# Fitting a nanobody to a mixed polar and hydrophobic surface

A surface that interleaves charged and hydrophobic side chains poses a problem of desolvation. Covering its hydrocarbon is favorable, but stripping water from its charges is costly unless a polar partner takes the water's place. Such was the site on this target, a carboxypeptidase-like regulatory domain-containing protein from Dyadobacter, possibly represented here by a single domain. All structures and binding effects below were computed, and would need confirmation by experiment.

Target sequence: MHLLTIIHLQSCFLKQDRTTTVYGTITDQNGEPVDSILVTAQGSKHVKYEIFDEAFTDETGHYELVADVPRQAHSVNVVIPFSLNKNPKFGKHFKDYLVFKNEIRTLNCCNLDIGGKTRYDFQLIAK

Starting nanobody (VHH) sequence: QVQLVESGGGLVQAGGSLRLSCAASGRTSDIVSMGWFRQAPGKERDIVAAINLKRDRTYYADSVKGRFTISRDNAKNTVYLQMNSLKPEDTAVYYCNALGQYDSNGQLYDSWGQGTQVTVSS

This is the structural model for those sequences.
């Protein structure tokens, strides 16, 4: 109870700040990597939406976002924006995606554990 | 709420260089990343380069890697695109914009300027 709980809390205590990491791979329906896809880490701070970090996927379809989540923020999600103008490769060729959280297919997309590190992979669905 | 003004385009011979500037004004405090986009005649707008203003992380499309450099001047809210070794294929209207930013209605901000024309002659 007490000592083991304290040891586990010490591990969490070493991550006092709210730095939140999400990473993964974006592929097409053939499992091939898809580069140049914009991915955002975003959330709400009371009634206001905010982008915390964003990046395009590289040649291997990889992305990593490191969000400094403010104390007042209630949630953080990873999102592939549906914007033809700001995410043109996605908007031009794809209409949807399947989501894998820590390598397991999920329909519950895409909340992040604030202060933690979560893997989200996406399989893009062609138009 | 944010106004973006591109400048620095022009006519240049293949192999030449240009430097584009993007001046941001208005409500700029929530901008995380800026991107340069281009649109050639008869084609859709494509991402060219982007810079994350908090971490200085950069992104380049494969077609411009090693030739183009994105940079910023925080004091002036200005982002630059240095374009070297220009090719006729780089001919396009170049636009800058924030990658992600929400307006007061909670919608992704999607307002674009007139851009700046770059023409590369062979």

Residues are numbered sequentially along each chain, not by an antibody scheme. In the starting model, the binder's complementarity-determining regions (CDRs) covered strands carrying the target's Leu38, Ile51, Asp53, Glu54 and Phe56, while CDR3 and the framework met a target loop containing Asn85 and Lys86. Each design was made from, and compared with, the best so far, called the incumbent.

## The CDR loops against the target's strands

Bearing p.Leu99Arg, the binder was predicted to hold the target less strongly. In CDR3, Leu99 had rested on the target's Leu38 and Phe56. Arginine kept the Leu38 contact and formed a salt bridge with the target's Glu54, but left Phe56 and brought its charge close to Lys86. The backbone hydrogen bond from the binder's Ala98 to Lys86 also disappeared, as did the salt bridge from its Arg55 to the target's Asp53. The new ion pair probably could not repay the repulsion and lost contacts.

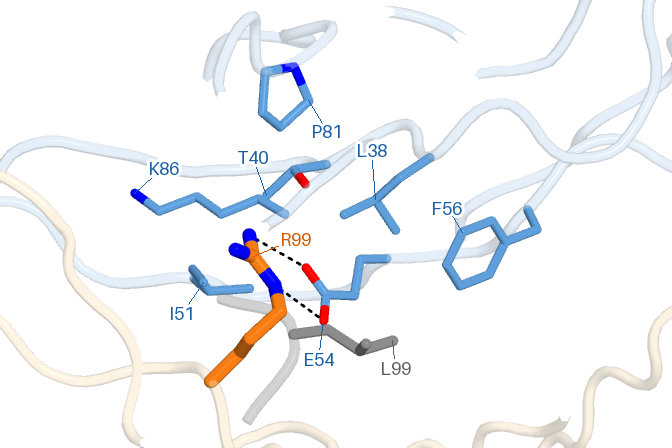
The p.Leu99Arg replacement, with the old side chain in gray, the new one in orange, and target residues including Leu38, Glu54, Phe56 and Lys86 in blue. Throughout, dashed lines are the polar contacts of just the one model drawn; the text goes by what most predictions agree on, which may be fewer bonds.

Incorporating p.Tyr59Pro/p.Tyr109Trp was expected to reduce affinity sharply. No reliable binding geometry emerged. Tyr59 in CDR2 had hydrogen-bonded to the target's Ser36 and packed against Ser36 and Phe56, while Tyr109 in CDR3 had bonded to Lys86 through its backbone. Proline offers neither an aromatic face nor a hydrogen-bond donor, although the bulkier tryptophan may have shared responsibility.

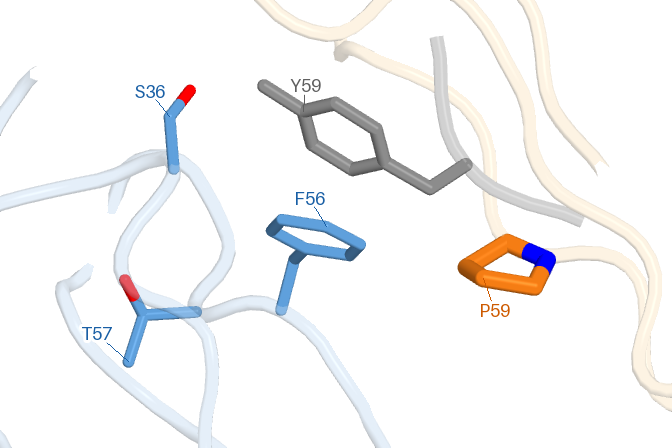
The p.Tyr59Pro replacement beside the target's Ser36, Phe56 and Thr57.

For p.Val32Lys/p.Arg55Met, the prediction was a probable and severe impairment. The binder could not be placed with confidence. Val32 in CDR1 had lain against the target's Ile51 and Glu54. Arg55 in CDR2 had formed salt bridges with the target's Asp53 and Asp68, besides packing on Val66 and hydrogen-bonding to its backbone. Methionine cannot reproduce those polar interactions, and lysine put a charge at a partly hydrophobic position, so either replacement could have done the damage.

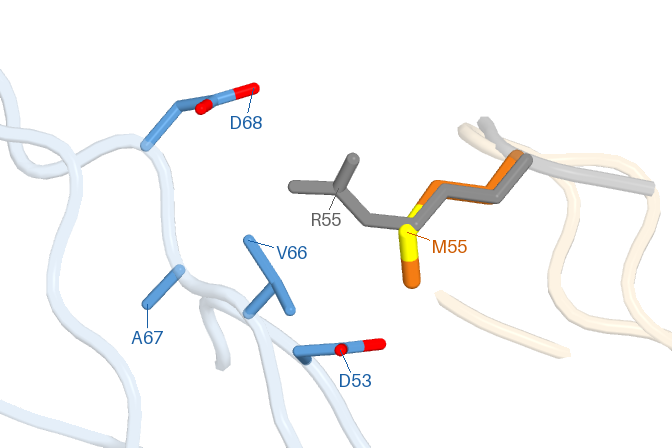
The p.Arg55Met replacement, laid onto the incumbent's pose near the target's Asp53, Val66 and Asp68.

It seemed from the model that p.Arg55Trp left affinity much lower. Again the complex was poorly defined, but this time the effect belonged to one position. A rigid, neutral indole presumably could not stand in for a flexible cation reaching toward the target's aspartates and the Val66 backbone.

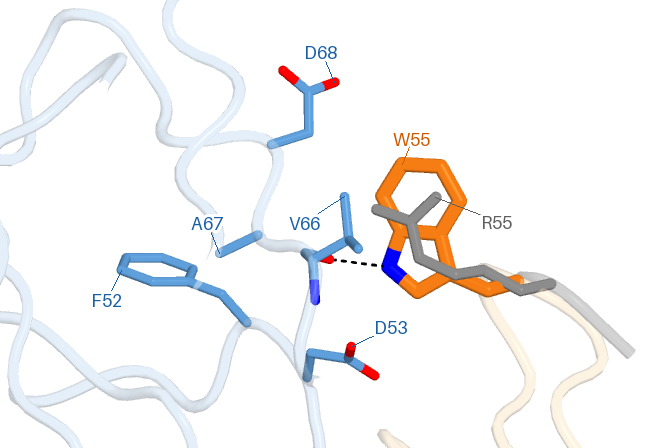
The p.Arg55Trp replacement with the target's Phe52, Asp53, Val66 and Asp68.

With p.Arg55Lys/p.Tyr59Ser, the binder was computed to bind less strongly. Lys55 preserved the salt bridge to the target's Asp53 and the hydrogen bond to the Val66 backbone, though it gave up Asp68. Ser59 made no lasting contact, and the binder's Leu99 also withdrew from the target's Phe56. Despite new contacts elsewhere, reduced cover over Phe56 was a plausible cause, but the two replacements could not be separated.

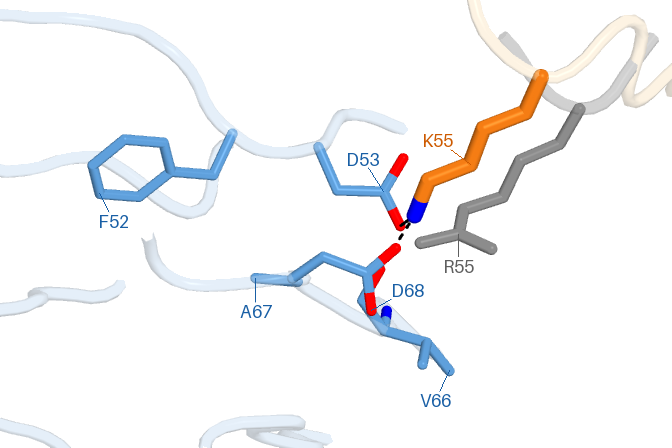
The p.Arg55Lys replacement near the target's Asp53, Val66 and Asp68.

Introducing p.Ser33Asn/p.Tyr102Ile brought a large drop in predicted affinity. The design yielded no trustworthy complex. Ser33 in CDR1 had hydrogen-bonded to the target's Glu54 through both backbone and side chain. Tyr102 in CDR3 had hydrogen-bonded to the target's Gln42 and spread its ring over Gln42, Tyr49 and Ile51. Asparagine may have crowded the first site, and isoleucine lacked the reach and hydroxyl used at the second.

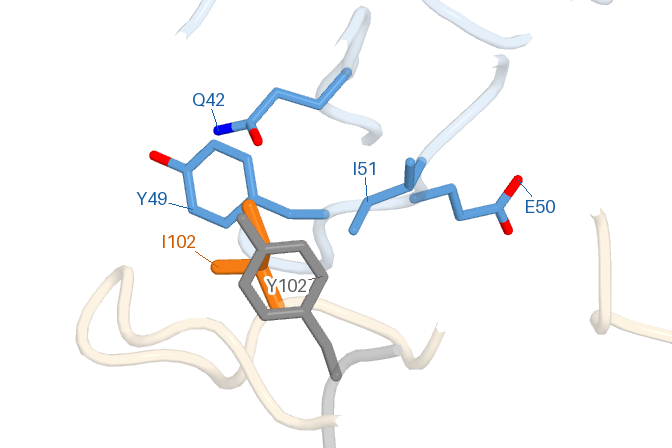
The p.Tyr102Ile replacement beside the target's Gln42, Tyr49 and Ile51.

The computed verdict on p.Tyr59Trp was a probable improvement. Tryptophan retained the packing against the target's Ser36 and Phe56, and exchanged the hydrogen bond to Ser36 for one to the backbone of Thr57. Its broader ring likely covered this patch more fully while still supplying a donor. This design became the incumbent, and Trp59 was carried forward.

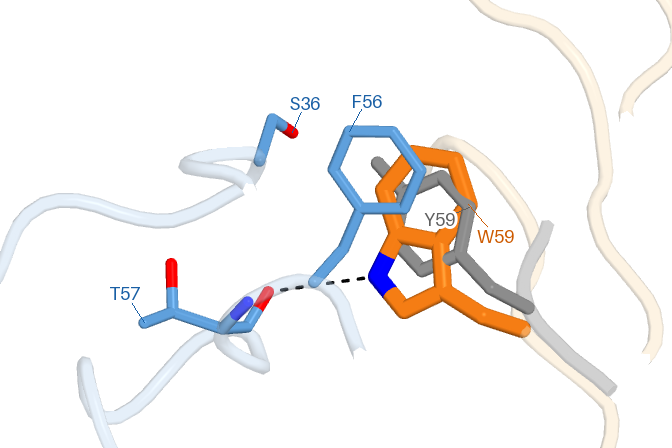
The p.Tyr59Trp replacement with the target's Ser36, Phe56 and Thr57.

It appeared that p.Gly100Gln left predicted affinity far lower. No dependable pose was found. Gly100 in CDR3 had hydrogen-bonded through its backbone to the target's Glu54. Glycine permits close approach and unusual backbone angles, and a glutamine side chain may have denied the loop either.

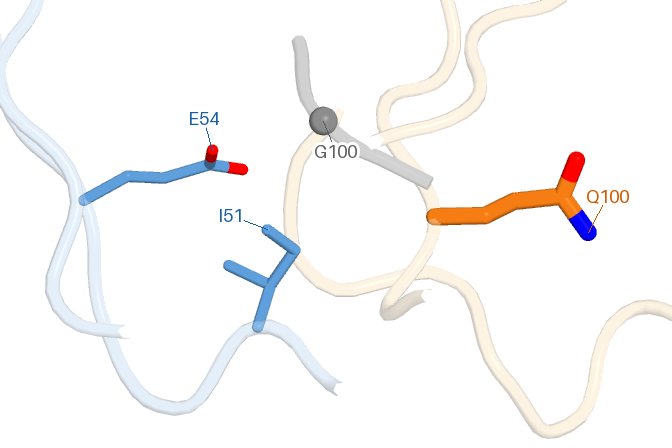
The p.Gly100Gln replacement, laid onto the incumbent's pose beside the target's Ile51 and Glu54.

Carrying p.Arg55Met/p.Trp59Ile, the binder was expected to bind much less strongly. Its placement was again uncertain. In the incumbent, Arg55 had engaged the target's Val66 and Asp68, and Trp59 had engaged Ser36, Phe56 and Thr57. Both new side chains were hydrophobic and unable to donate hydrogen bonds. The result agreed with the earlier losses for neutral residues at binder position 55, without isolating that cause.

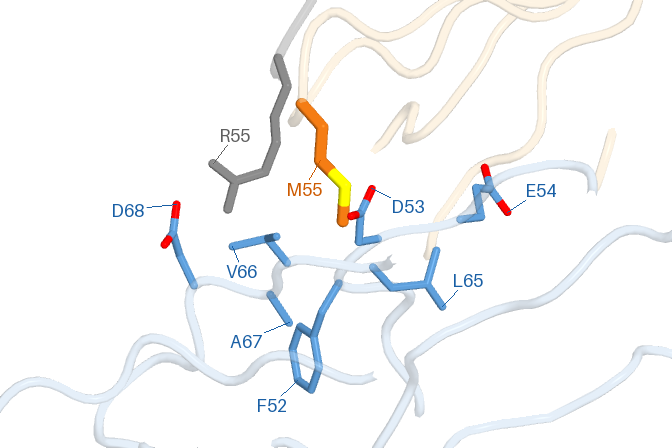
The p.Arg55Met replacement, laid onto the incumbent's pose among the target's Asp53, Glu54, Val66 and Asp68.

## Around the target's Glu54 and neighboring surfaces

Incorporating p.Ser33Thr was predicted to reduce affinity. Threonine still packed against the target's Glu54, but hydrogen-bonded through its side chain where the incumbent's serine had used its backbone. The binder's Val32 lost its contact with Glu54, while its Asn97 gained a hydrogen bond to the target's Lys86. The added methyl group may have shifted CDR1 in a space better suited to serine.

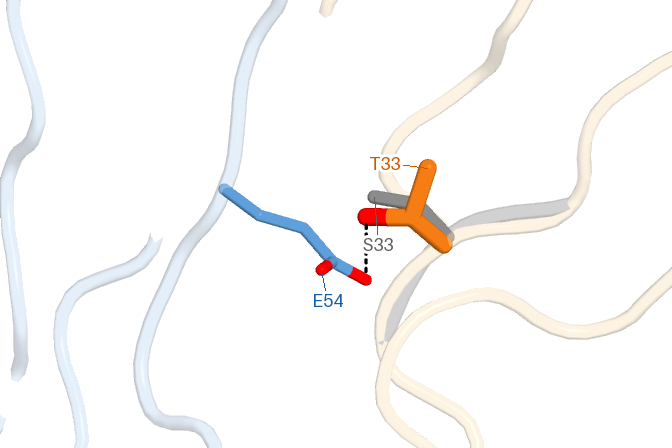
The p.Ser33Thr replacement next to the target's Glu54.

For p.Leu108Ile, the model indicated a probable impairment. Leu108 in CDR3 had only grazed the target's Pro81 and Ser83, and isoleucine made no persistent contact. Farther away, the binder's Val32 packing and Ser33 backbone bond to the target's Glu54 were lost. Branching nearer the backbone might have altered how the binder sat, but the local contacts did not explain the result.

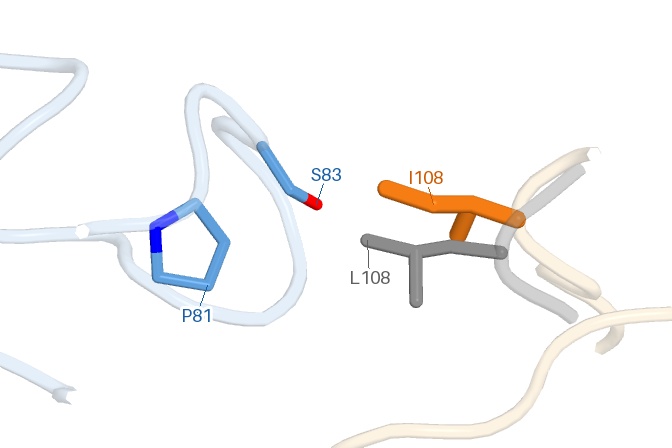
The p.Leu108Ile replacement with the target's Pro81 and Ser83.

It seemed that p.Val32Ile/p.Tyr102Asp left computed affinity greatly diminished. The model did not settle on a credible complex. Both binder positions had packed on the target's Ile51, with Tyr102 also contacting Tyr49 and hydrogen-bonding to Gln42. Putting a short carboxylate in place of that ring was the more drastic chemical change, though the extra bulk at position 32 could not be excluded.

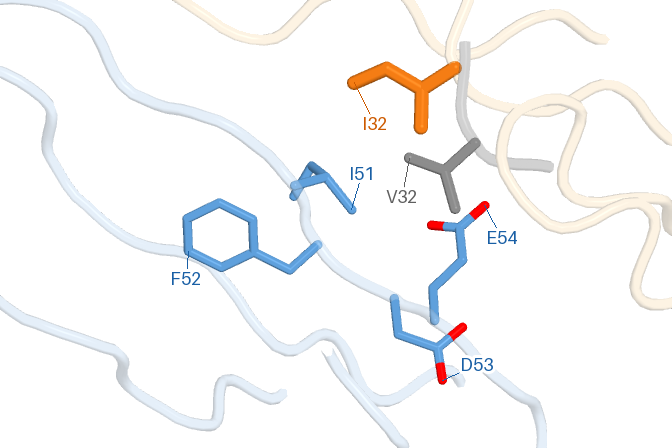
The p.Val32Ile replacement near the target's Ile51, Phe52, Asp53 and Glu54.

## CDR3, the framework and the Lys86 loop

Bearing p.Ala98Leu/p.Leu108Ile, the binder was predicted to bind far more strongly. In CDR3, Leu98 kept the backbone hydrogen bond to the target's Lys86, and Ile108 now brushed that lysine. The larger changes lay in the framework: Phe37 packed on the target's Asn85, Ile47 formed a backbone-to-backbone hydrogen bond with Asn85, and Glu44 made a salt bridge with the target's Lys92. Meanwhile, the binder's Ala50 left Phe56, Ser33 lost its backbone bond to Glu54, and Trp59 lost its bond to Thr57.

Because p.Leu108Ile alone had been unfavorable, the gain probably depended on Leu98, by itself or together with Ile108. Its side chain showed no target contact, so it may have acted within the binder, seating CDR3 and the framework differently. Both replacements entered the new incumbent.

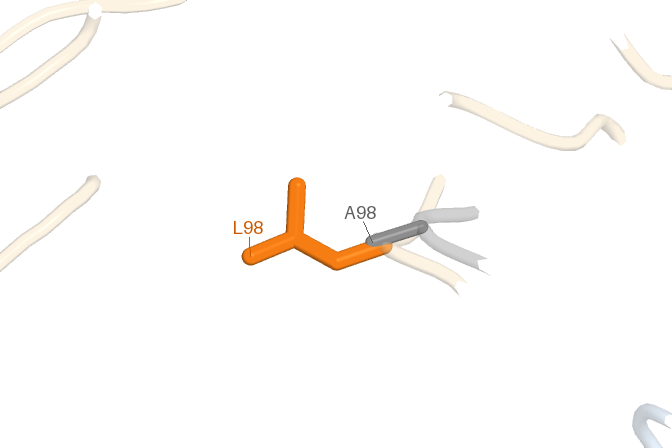
The p.Ala98Leu replacement, with no target residue close enough to be drawn.

Adding p.Asn97Tyr/p.Ile108Pro was expected to reduce affinity substantially. Both of these CDR3 positions had touched the target's Lys86 only lightly. Tyr97 skimmed Asn85 instead, and Pro108 had no stable contact. The framework lost the packing of Phe37 on Asn85 and Lys86, along with a salt bridge from its Asp46 to the target's Lys92. A bulky ring, a constrained backbone, or both may have unseated this side of the interface.

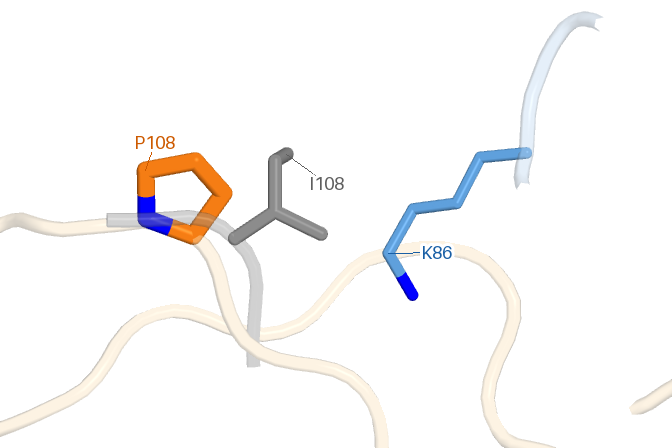
The p.Ile108Pro replacement beside the target's Lys86.

The prediction for p.Arg55Lys/p.Leu99Ile was a probable improvement. In the incumbent, Arg55 had contacted the target's Val66 without forming a salt bridge. Lysine kept the hydrogen bond to the Val66 backbone and restored an ion pair with Asp53. Ile99 packed on the target's Leu38, where leucine had come to rest on Glu54, and preserved the backbone bond to Lys86. Charge now met charge and hydrocarbon met hydrocarbon, a reasonable explanation, although neither replacement could be credited alone. Both were carried forward.

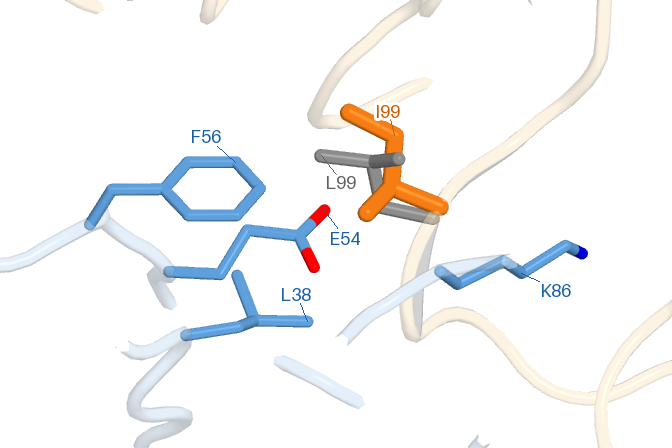
The p.Leu99Ile replacement among the target's Leu38, Glu54, Phe56 and Lys86.

It appeared that p.Leu98Glu left modelled affinity lower. The backbone hydrogen bond to the target's Lys86 survived, but glutamate formed no salt bridge with it. Packing on the target's Ile51 passed from the binder's Gln101 to its Val32. These small shifts explained little, though the loss was consistent with position 98 favoring a hydrophobic side chain for packing within the binder. The incumbent stood.

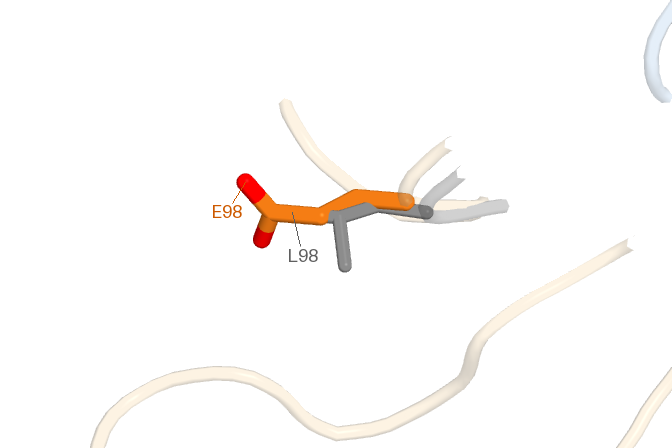
The p.Leu98Glu replacement, shown with no target residue because none lies close enough.

## The assembled interface

The best design carried p.Arg55Lys/p.Tyr59Trp/p.Ala98Leu/p.Leu99Ile/p.Leu108Ile. It was predicted to bind far more strongly than the starting nanobody, with a confidently modelled interface.

Final sequence: QVQLVESGGGLVQAGGSLRLSCAASGRTSDIVSMGWFRQAPGKERDIVAAINLKKDRTWYADSVKGRFTISRDNAKNTVYLQMNSLKPEDTAVYYCNLIGQYDSNGQIYDSWGQGTQVTVSS

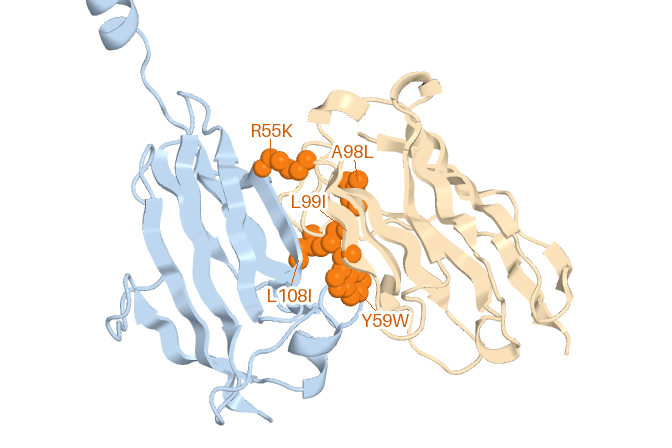
The whole final complex, with the target in pale blue, the binder in pale orange, and the side chains that differ from the start as orange spheres.

Along the target's strands, the predictions favored a flexible cation at binder position 55, facing Asp53 and the Val66 backbone, with the binder's Asn52 and Arg57 also engaging Asp53. They favored a large aromatic donor at position 59, where tryptophan covered Phe56 and, in the final model, hydrogen-bonded to Ser36. The target's Glu54 was best met by the small Ser33 and Gly100, and its Leu38 by an aliphatic residue at 99. Tyr102 spanned the target's Gln42, Tyr49 and Ile51, although it was only ever replaced alongside another residue.

The target's Lys86 loop was held by the backbone of binder residues 98, 99 and 109, and by packing from Phe37, Ile47, Ile108 and Trp112, with the binder's Asp46 pairing with Lys92 nearby. Here the predictions favored leucine at 98, accompanied by isoleucine at 108. They disfavored the charges tried at 98 and 99, added bulk at 33 or 100, and tryptophan at 55. With less certainty, because the replacements came in pairs, they also disfavored methionine at 55, proline at 108, and loss of the aromatic ring at 59 or 102.